The target is an MJ1316 RNA cyclic group end recognition domain-containing protein from Methanocella, and the sequence used here may be a single domain of it.

Target sequence: MVTPRDVLNRLKWKEGESIGEATVFYVHRGAPGDSKAISGADIVDLGGFCFELNTGTCIPYHRVYKITYRGRTVFERYKKRADERGI

The binder is a 64-residue helical minibinder, starting from this sequence: SIEALMEALALFLNRNFGVDANDVRQFLRELRGEGASRQDIIEEFREFFREYGSEAQLQEVLSQ

The two are predicted to dock like this:
């Protein structure tokens, strides 16, 4: 299974790719639709558990549900909503 | 305690998934700064274990 971490590392390190042309969509509780989107240009570090934004915020890869690159979807999975934590 | 759970999670992820424990600690500090309860932390890492590990691993951490 290809993971968000694998995709982002590929875009950062592979020749001819540019992580700055990616958009990363992740679950963020409290935001409209429980979702946020950020530009790959805002990512300053790709750690093992999370990626760090230029704001200092650490976003875990497991929150990522979609990545687009140059207008094309390169990673997508079902977005978990807050109400799916159980009853 | 909540601090004990946070440290157990950082060490477990380091030992079992090879991730930097300080990255986990940083995320947990940010989550706590936003008001996360112990249960909120458990549910966050249930998502991690659902994707990258197993529910049994989460239960192992919780039993420490």
């Amino acid at each position: 299974m290809v993971t968000p971490r694998d995709v982002l590392n590929r875009l950062k390190w592979k020749e001819g790719e540019s992580i700055g042309e990616a958009t990363v969509f992740y679950v963020h509780r409290g935001a409209p639709g429980d979702s946020k989107a950020i530009s790959g240009a805002d990512i300053v570090d790709l750690g093992g558990f999370c990626f760090e934004l230029n704001t200092g915020t650490c976003i875990p890869y497991h929150r990522v549900y979609k990545i687009t690159y140059r207008g094309r979807t390169v990673f997508e999975r079902y977005k978990k909503r807050a109400d799916e934590r159980g009853i | 305690s909540i601090e004990a759970l946070m440290e157990a999670l950082a060490l477990f992820l380091n030992r079992n998934f090879g991730v930097d424990a300080n990255d986990v600690r940083q995320f947990l500090r940010e989550l706590r700064g936003e008001g996360a309860s112990r249960q909120d932390i458990i549910e966050e890492f249930r998502e991690f274990f659902r994707e990258y590990g197993s529910e049994a691993q989460l239960q192992e951490v919780l039993s420490q």

The site on the target includes a loop carrying G48 and F49, a strand running from G56 to P60, and the helical residues H62 and R63. The target's N-terminus and its basic R77, K80 and R85 also border the binder.

Every structure and every effect on binding below is a computed estimate, presumably reasonable but never measured. The rounds form a ranked series of variants, each made from the best design so far and compared with it.

## Round 1: Aspartate at 43

Problem: What would you expect E to D at position 43 to do to binding strength, if anything?

Solution: Probably nothing, according to the prediction. In helix 3 of the binder, E43 rests against the target's R85. Aspartate keeps the charge but is shorter and makes no lasting contact, so that touch seems dispensable. The starting design stays.

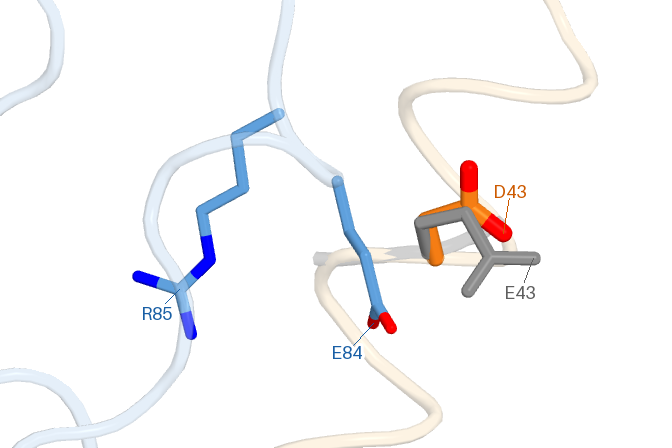
E to D at binder position 43, with the old side chain in gray, the new one in orange, and target residues E84 and R85 in blue. Only one of the repeated predictions is pictured each time, with dashes for its possible hydrogen bonds; only those that persist from model to model count as bonds in the text.

## Round 2: Isoleucine at 13

Problem: Is predicted binding gained or reduced with L to I at position 13?

Solution: Neither; it's about the same. The binder's L13, in helix 1, touches the target's F49. Isoleucine branches closer to the backbone and loses that contact, perhaps cheaply because other binder residues also surround the ring. Leucine stays.

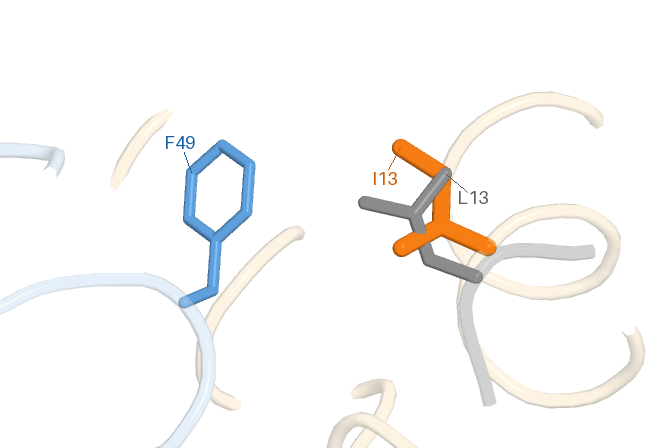
L to I at binder position 13, beside target F49.

## Round 3: Methionine at 43

Problem: Would you expect E to M at position 43 to loosen the binder's hold?

Solution: No, the modelled hold is essentially unchanged. Methionine gives up both the negative charge and the contact with target R85, again suggesting that this position contributes little. The mutation is set aside.

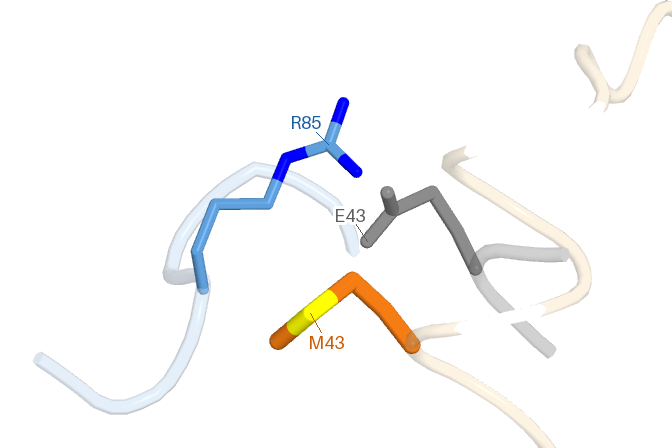
E to M at binder position 43, with target R85.

## Round 4: Isoleucine at 51

Problem: Does E to I at position 51 affect how the binder binds?

Solution: It seems to: predicted binding improves. The binder's E51, in helix 3, lies against target H62 and forms a salt bridge with target R77. Isoleucine loses the bridge but touches both residues, so a compact nonpolar group may better suit the histidine ring and the arginine's carbon stem. Elsewhere, binder E30 settles against target C58, and binder E43 leaves target R85. The mutation is carried forward.

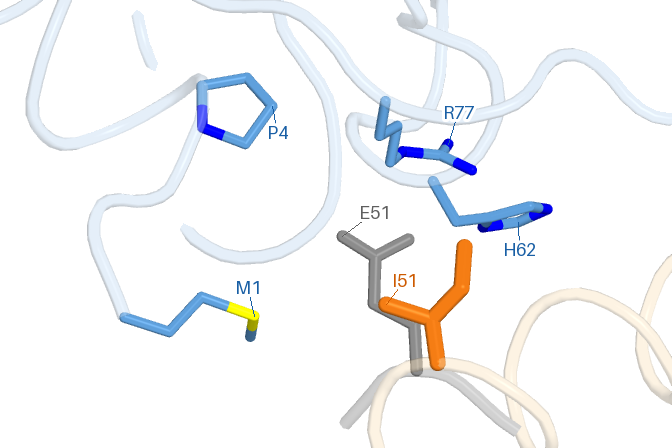
E to I at binder position 51, among target M1, P4, H62 and R77.

## Round 5: Tryptophan at 27

Problem: Does the variant with F to W at position 27 retain, exceed or fall short of the binding of the best design so far?

Solution: It is predicted to fall short. In helix 2, the binder's F27 nestles among target F49, P60 and R63. With tryptophan, the binder cannot be placed reliably, possibly because the larger ring overfills that space.

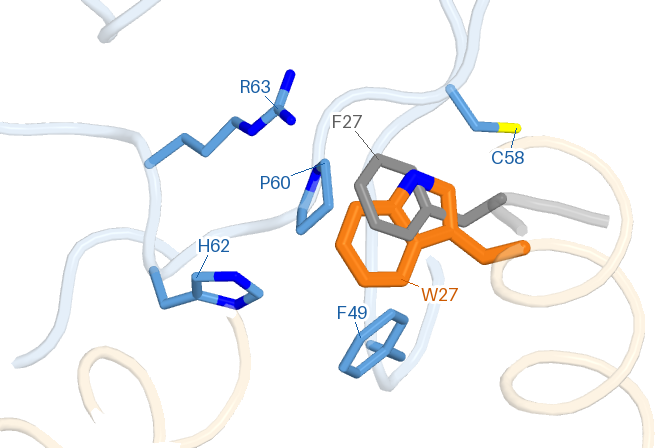
F to W at binder position 27, with target F49, C58, P60, H62 and R63.

## Round 6: Leucine at 23

Problem: What, if anything, should D to L at position 23 do to binding strength?

Solution: Probably weaken it, the prediction says. The binder's D23, in helix 2, only grazes target G48, F49 and C58, and leucine merely brushes target G48 and C50. Meanwhile, binder E30 loses its contact with target C58, including a hydrogen bond to the backbone. The cost may come from that disturbance further along the helix.

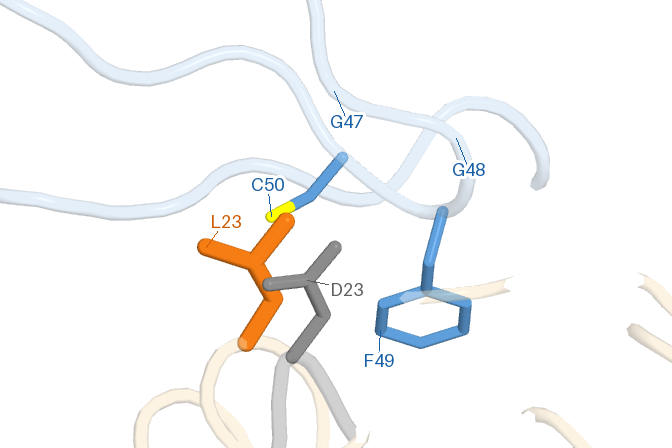
D to L at binder position 23, near target G47, G48, F49 and C50.

## Round 7: Tyrosine at 44

Problem: Is binding gained or reduced with E to Y at position 44?

Solution: Greatly reduced, as modelled. From helix 3, the binder's E44 leans on target H62, hydrogen-bonds to it, and forms a salt bridge with target R63. Tyrosine is bulky and neutral, presumably a poor substitute in this polar network, and no convincing complex emerges.

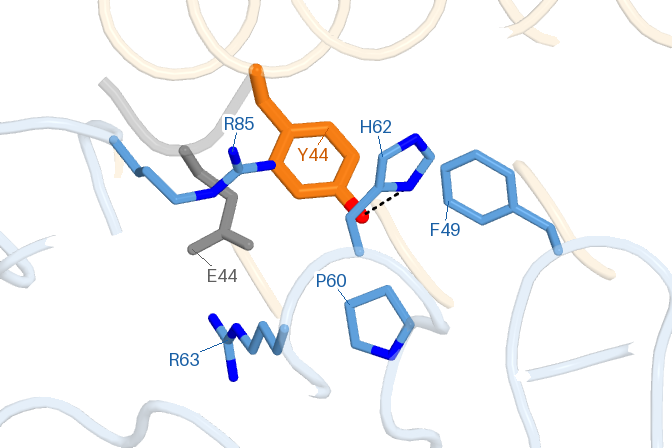
E to Y at binder position 44, with target F49, P60, H62, R63 and R85.

## Round 8: Methionine at 44

Problem: Would you expect E to M at position 44 to loosen the hold on the target?

Solution: Yes, the predicted hold loosens sharply, and the binder's placement becomes uncertain. Methionine is close to glutamate in size but cannot reproduce its polar bonds to target H62 and R63. Bulk alone therefore seems unlikely to explain the tyrosine result.

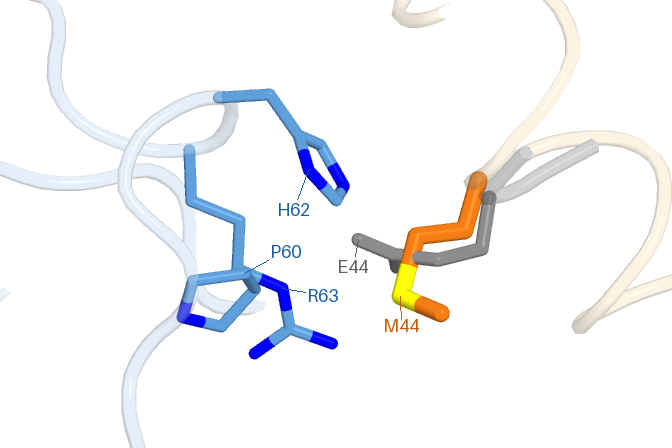
E to M at binder position 44, laid onto the earlier design's pose beside target P60, H62 and R63.

## Round 9: Leucine at 52

Problem: Tell me whether Y to L at position 52 affects binding.

Solution: It seems to: computed binding is far weaker. The binder's Y52, in helix 3, sits against target M1 and H62. Leucine is hydrophobic but lacks the ring's reach and flat face, which may be why this variant finds no dependable fit.

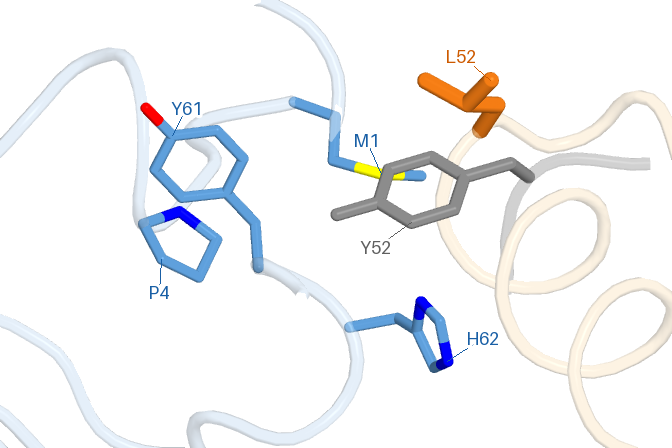
Y to L at binder position 52, among target M1, P4, Y61 and H62.

## Round 10: Tyrosine at 13

Problem: With L to Y at position 13, does binding match, exceed or fall short of the best design so far?

Solution: It falls short in the prediction. Tyrosine touches target F49 as leucine does, but binder E30 loses its packing and hydrogen bond with target C58, and binder E47 parts from target H62. The larger side chain may nudge the binder out of alignment.

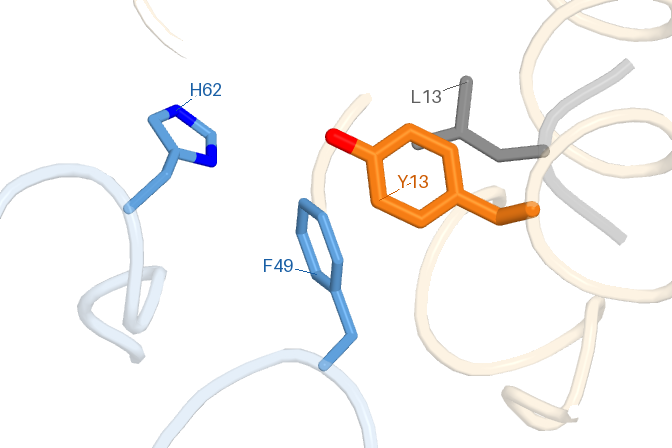
L to Y at binder position 13, with target F49 and H62.

## Round 11: Isoleucine at 52

Problem: What would you expect Y to I at position 52 to do to binding strength?

Solution: Probably weaken it a great deal. The tyrosine's contacts with target M1 and H62 give way to a complex too uncertain to interpret. Both leucine and isoleucine fare badly, suggesting that greasiness alone is not enough here.

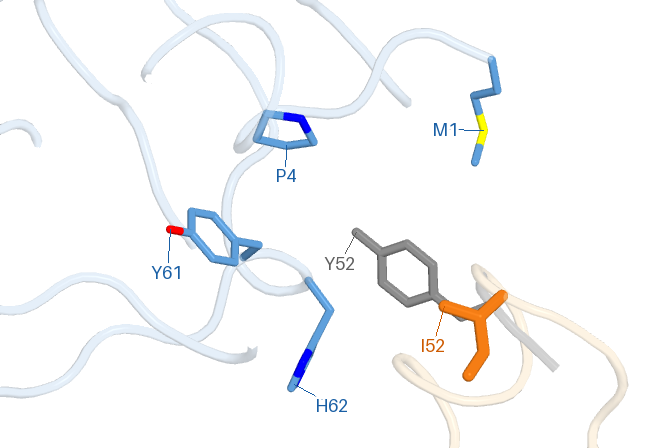
Y to I at binder position 52, overlaid on the earlier design's pose with target M1, P4, Y61 and H62.

## Round 12: Methionine at 27

Problem: Does binding rise or fall with F to M at position 27?

Solution: It is predicted to fall steeply, leaving no well-defined bound arrangement. Flexible methionine probably cannot replace the rigid face that phenylalanine offers target F49, P60 and R63. Tryptophan costs less, which hints that an aromatic ring matters as well as size.

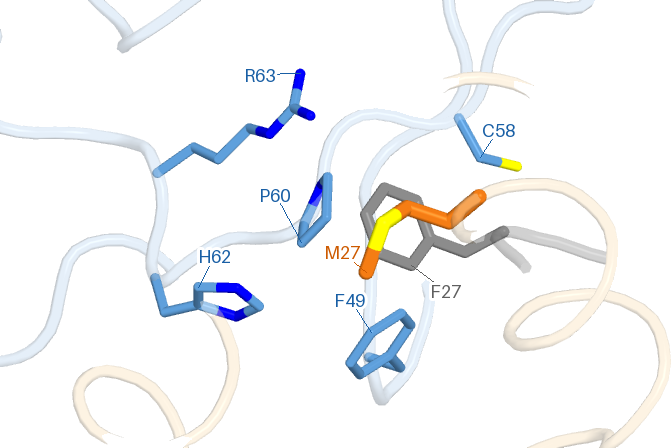
F to M at binder position 27, among target F49, C58, P60, H62 and R63.

## Round 13: Aspartate at 48

Problem: Would you expect F to D at position 48 to loosen the binder's grip?

Solution: Yes, the modelled grip loosens. The binder's F48, in helix 3, spans target F49 and H62. Aspartate likely leaves a gap and puts a charge where it is hard to hydrate, though the variant's docking is too doubtful to confirm this.

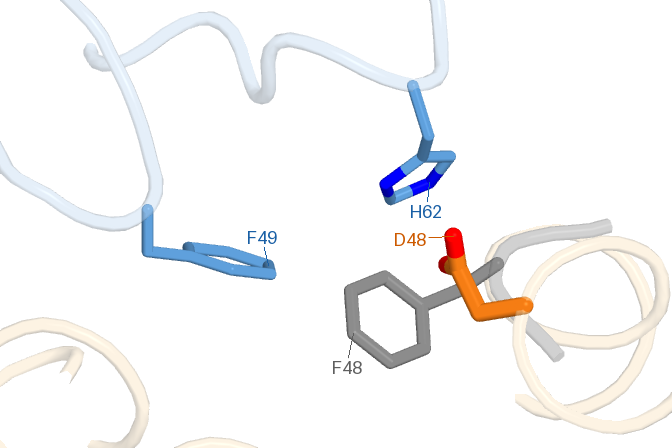
F to D at binder position 48, laid onto the earlier design's pose with target F49 and H62.

## Round 14: Lysine at 47

Problem: Does E to K at position 47 make a difference to binding?

Solution: It appears to: predicted binding weakens greatly. The binder's E47, in helix 3, touches target H62 and K80. Lysine reverses the charge near target K80 and R77, so repulsion is a plausible reason why the variant has no trustworthy placement.

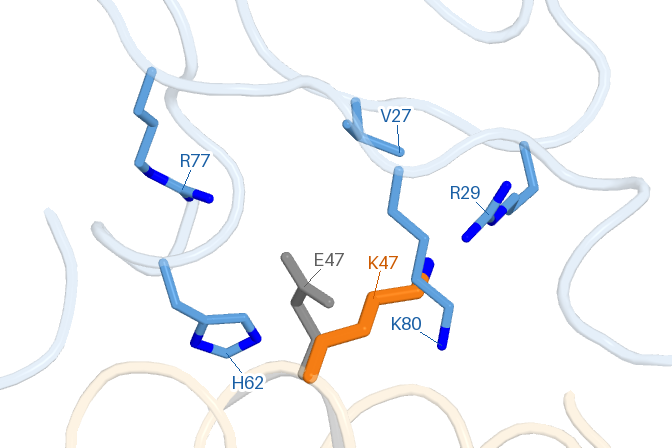
E to K at binder position 47, overlaid on the earlier design's pose with target V27, R29, H62, R77 and K80.

## Round 15: Glutamine at 30

Problem: Does the variant with E to Q at position 30 retain, exceed or fall short of the binding of the best design so far?

Solution: It exceeds it by a wide predicted margin. Either side chain, reaching from helix 2, lies along target T57 and C58 and hydrogen-bonds to the C58 backbone, so the contacts don't explain the gain. A neutral amide may be cheaper to bury, and it can donate hydrogen bonds as well as accept them. Q30 joins I51 in the best design so far.

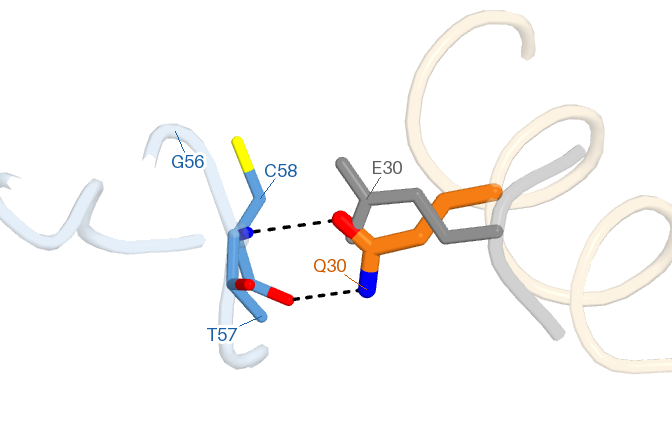
E to Q at binder position 30, along target G56, T57 and C58.

## Round 16: Methionine at 51

Problem: What effect on binding, if any, would you expect from I to M at position 51?

Solution: Probably a weakening, as computed. Methionine keeps the contacts with target H62 and R77 and also reaches target P4. However, binder R50 now sits near the like-charged target R77, and binder E47 loses touch with target H62. These shifts may outweigh the added contact, and isoleucine stays.

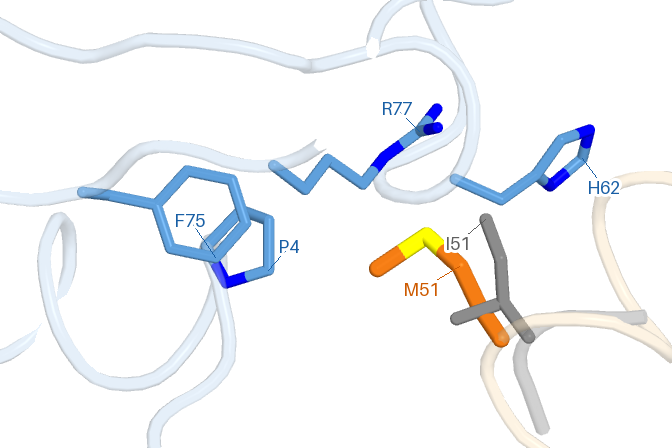
I to M at binder position 51, with target P4, H62, F75 and R77.

## Round 17: Alanine at 44

Problem: Is binding gained or reduced with E to A at position 44?

Solution: Heavily reduced in the prediction, with no clear binding mode. Alanine removes the side chain that bonds to target H62 and R63. Large, medium and small replacements all do poorly, pointing to the carboxylate itself as the important feature.

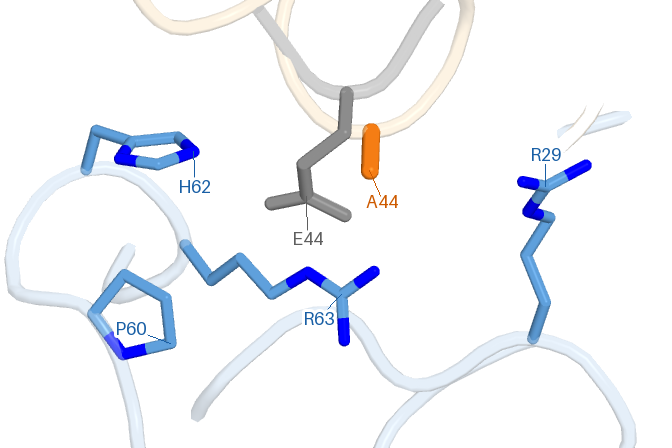
E to A at binder position 44, laid onto the earlier design's pose with target R29, P60, H62 and R63.

## Round 18: Isoleucine at 19

Problem: Would you expect V to I at position 19 to loosen the hold on the target?

Solution: No, it tightens the predicted hold. This binder loop position touches target F49 before and after, and the extra carbon may fit the ring more snugly. Binder Y52 also picks up contact with target M1. The mutation is kept.

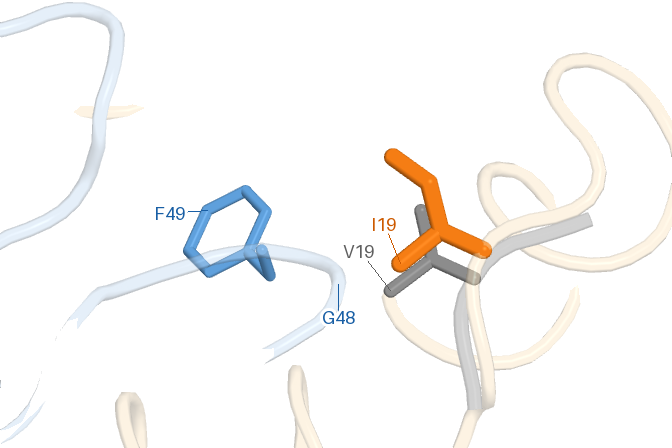
V to I at binder position 19, beside target G48 and F49.

## What this target wants

The best design overall combines E to I at position 51, E to Q at position 30 and V to I at position 19. It is predicted to bind far better than the start, with a confidently modelled interface.

Final sequence: SIEALMEALALFLNRNFGIDANDVRQFLRQLRGEGASRQDIIEEFREFFRIYGSEAQLQEVLSQ

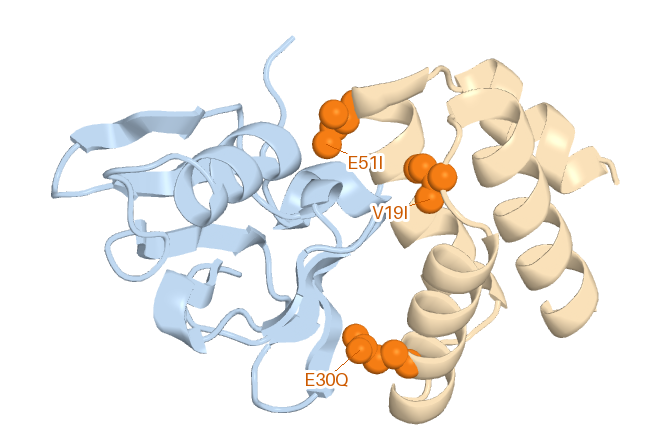
The whole final complex, with the target in pale blue, the binder in pale orange, and side chains that differ from the start as orange spheres.

The predictions favor a hydrophobic cradle around the target's F49, built from binder L13, I19, V24, F27, F45 and F48. Among the residues tried, phenylalanine does best at 27 and 48, and isoleucine at 19. Along the target's strand, they favor neutral glutamine at binder position 30, hydrogen-bonded to the backbone of target C58.

Around the target's H62, they favor a mix of charge and shape. Binder E44 bonds to target H62 and R63, binder E47 pairs with target K80, and the binder's compact I51 and aromatic Y52 supply close packing. Binder position 43 appears tolerant.

On the binder, the predictions argue against removing the acid at 44, placing a positive charge at 47, or giving up the rings at 27, 48 and 52. They also disfavor tyrosine at 13, leucine at 23, tryptophan at 27 and methionine at 51, so a larger or greasier side chain seems to help only where it fits.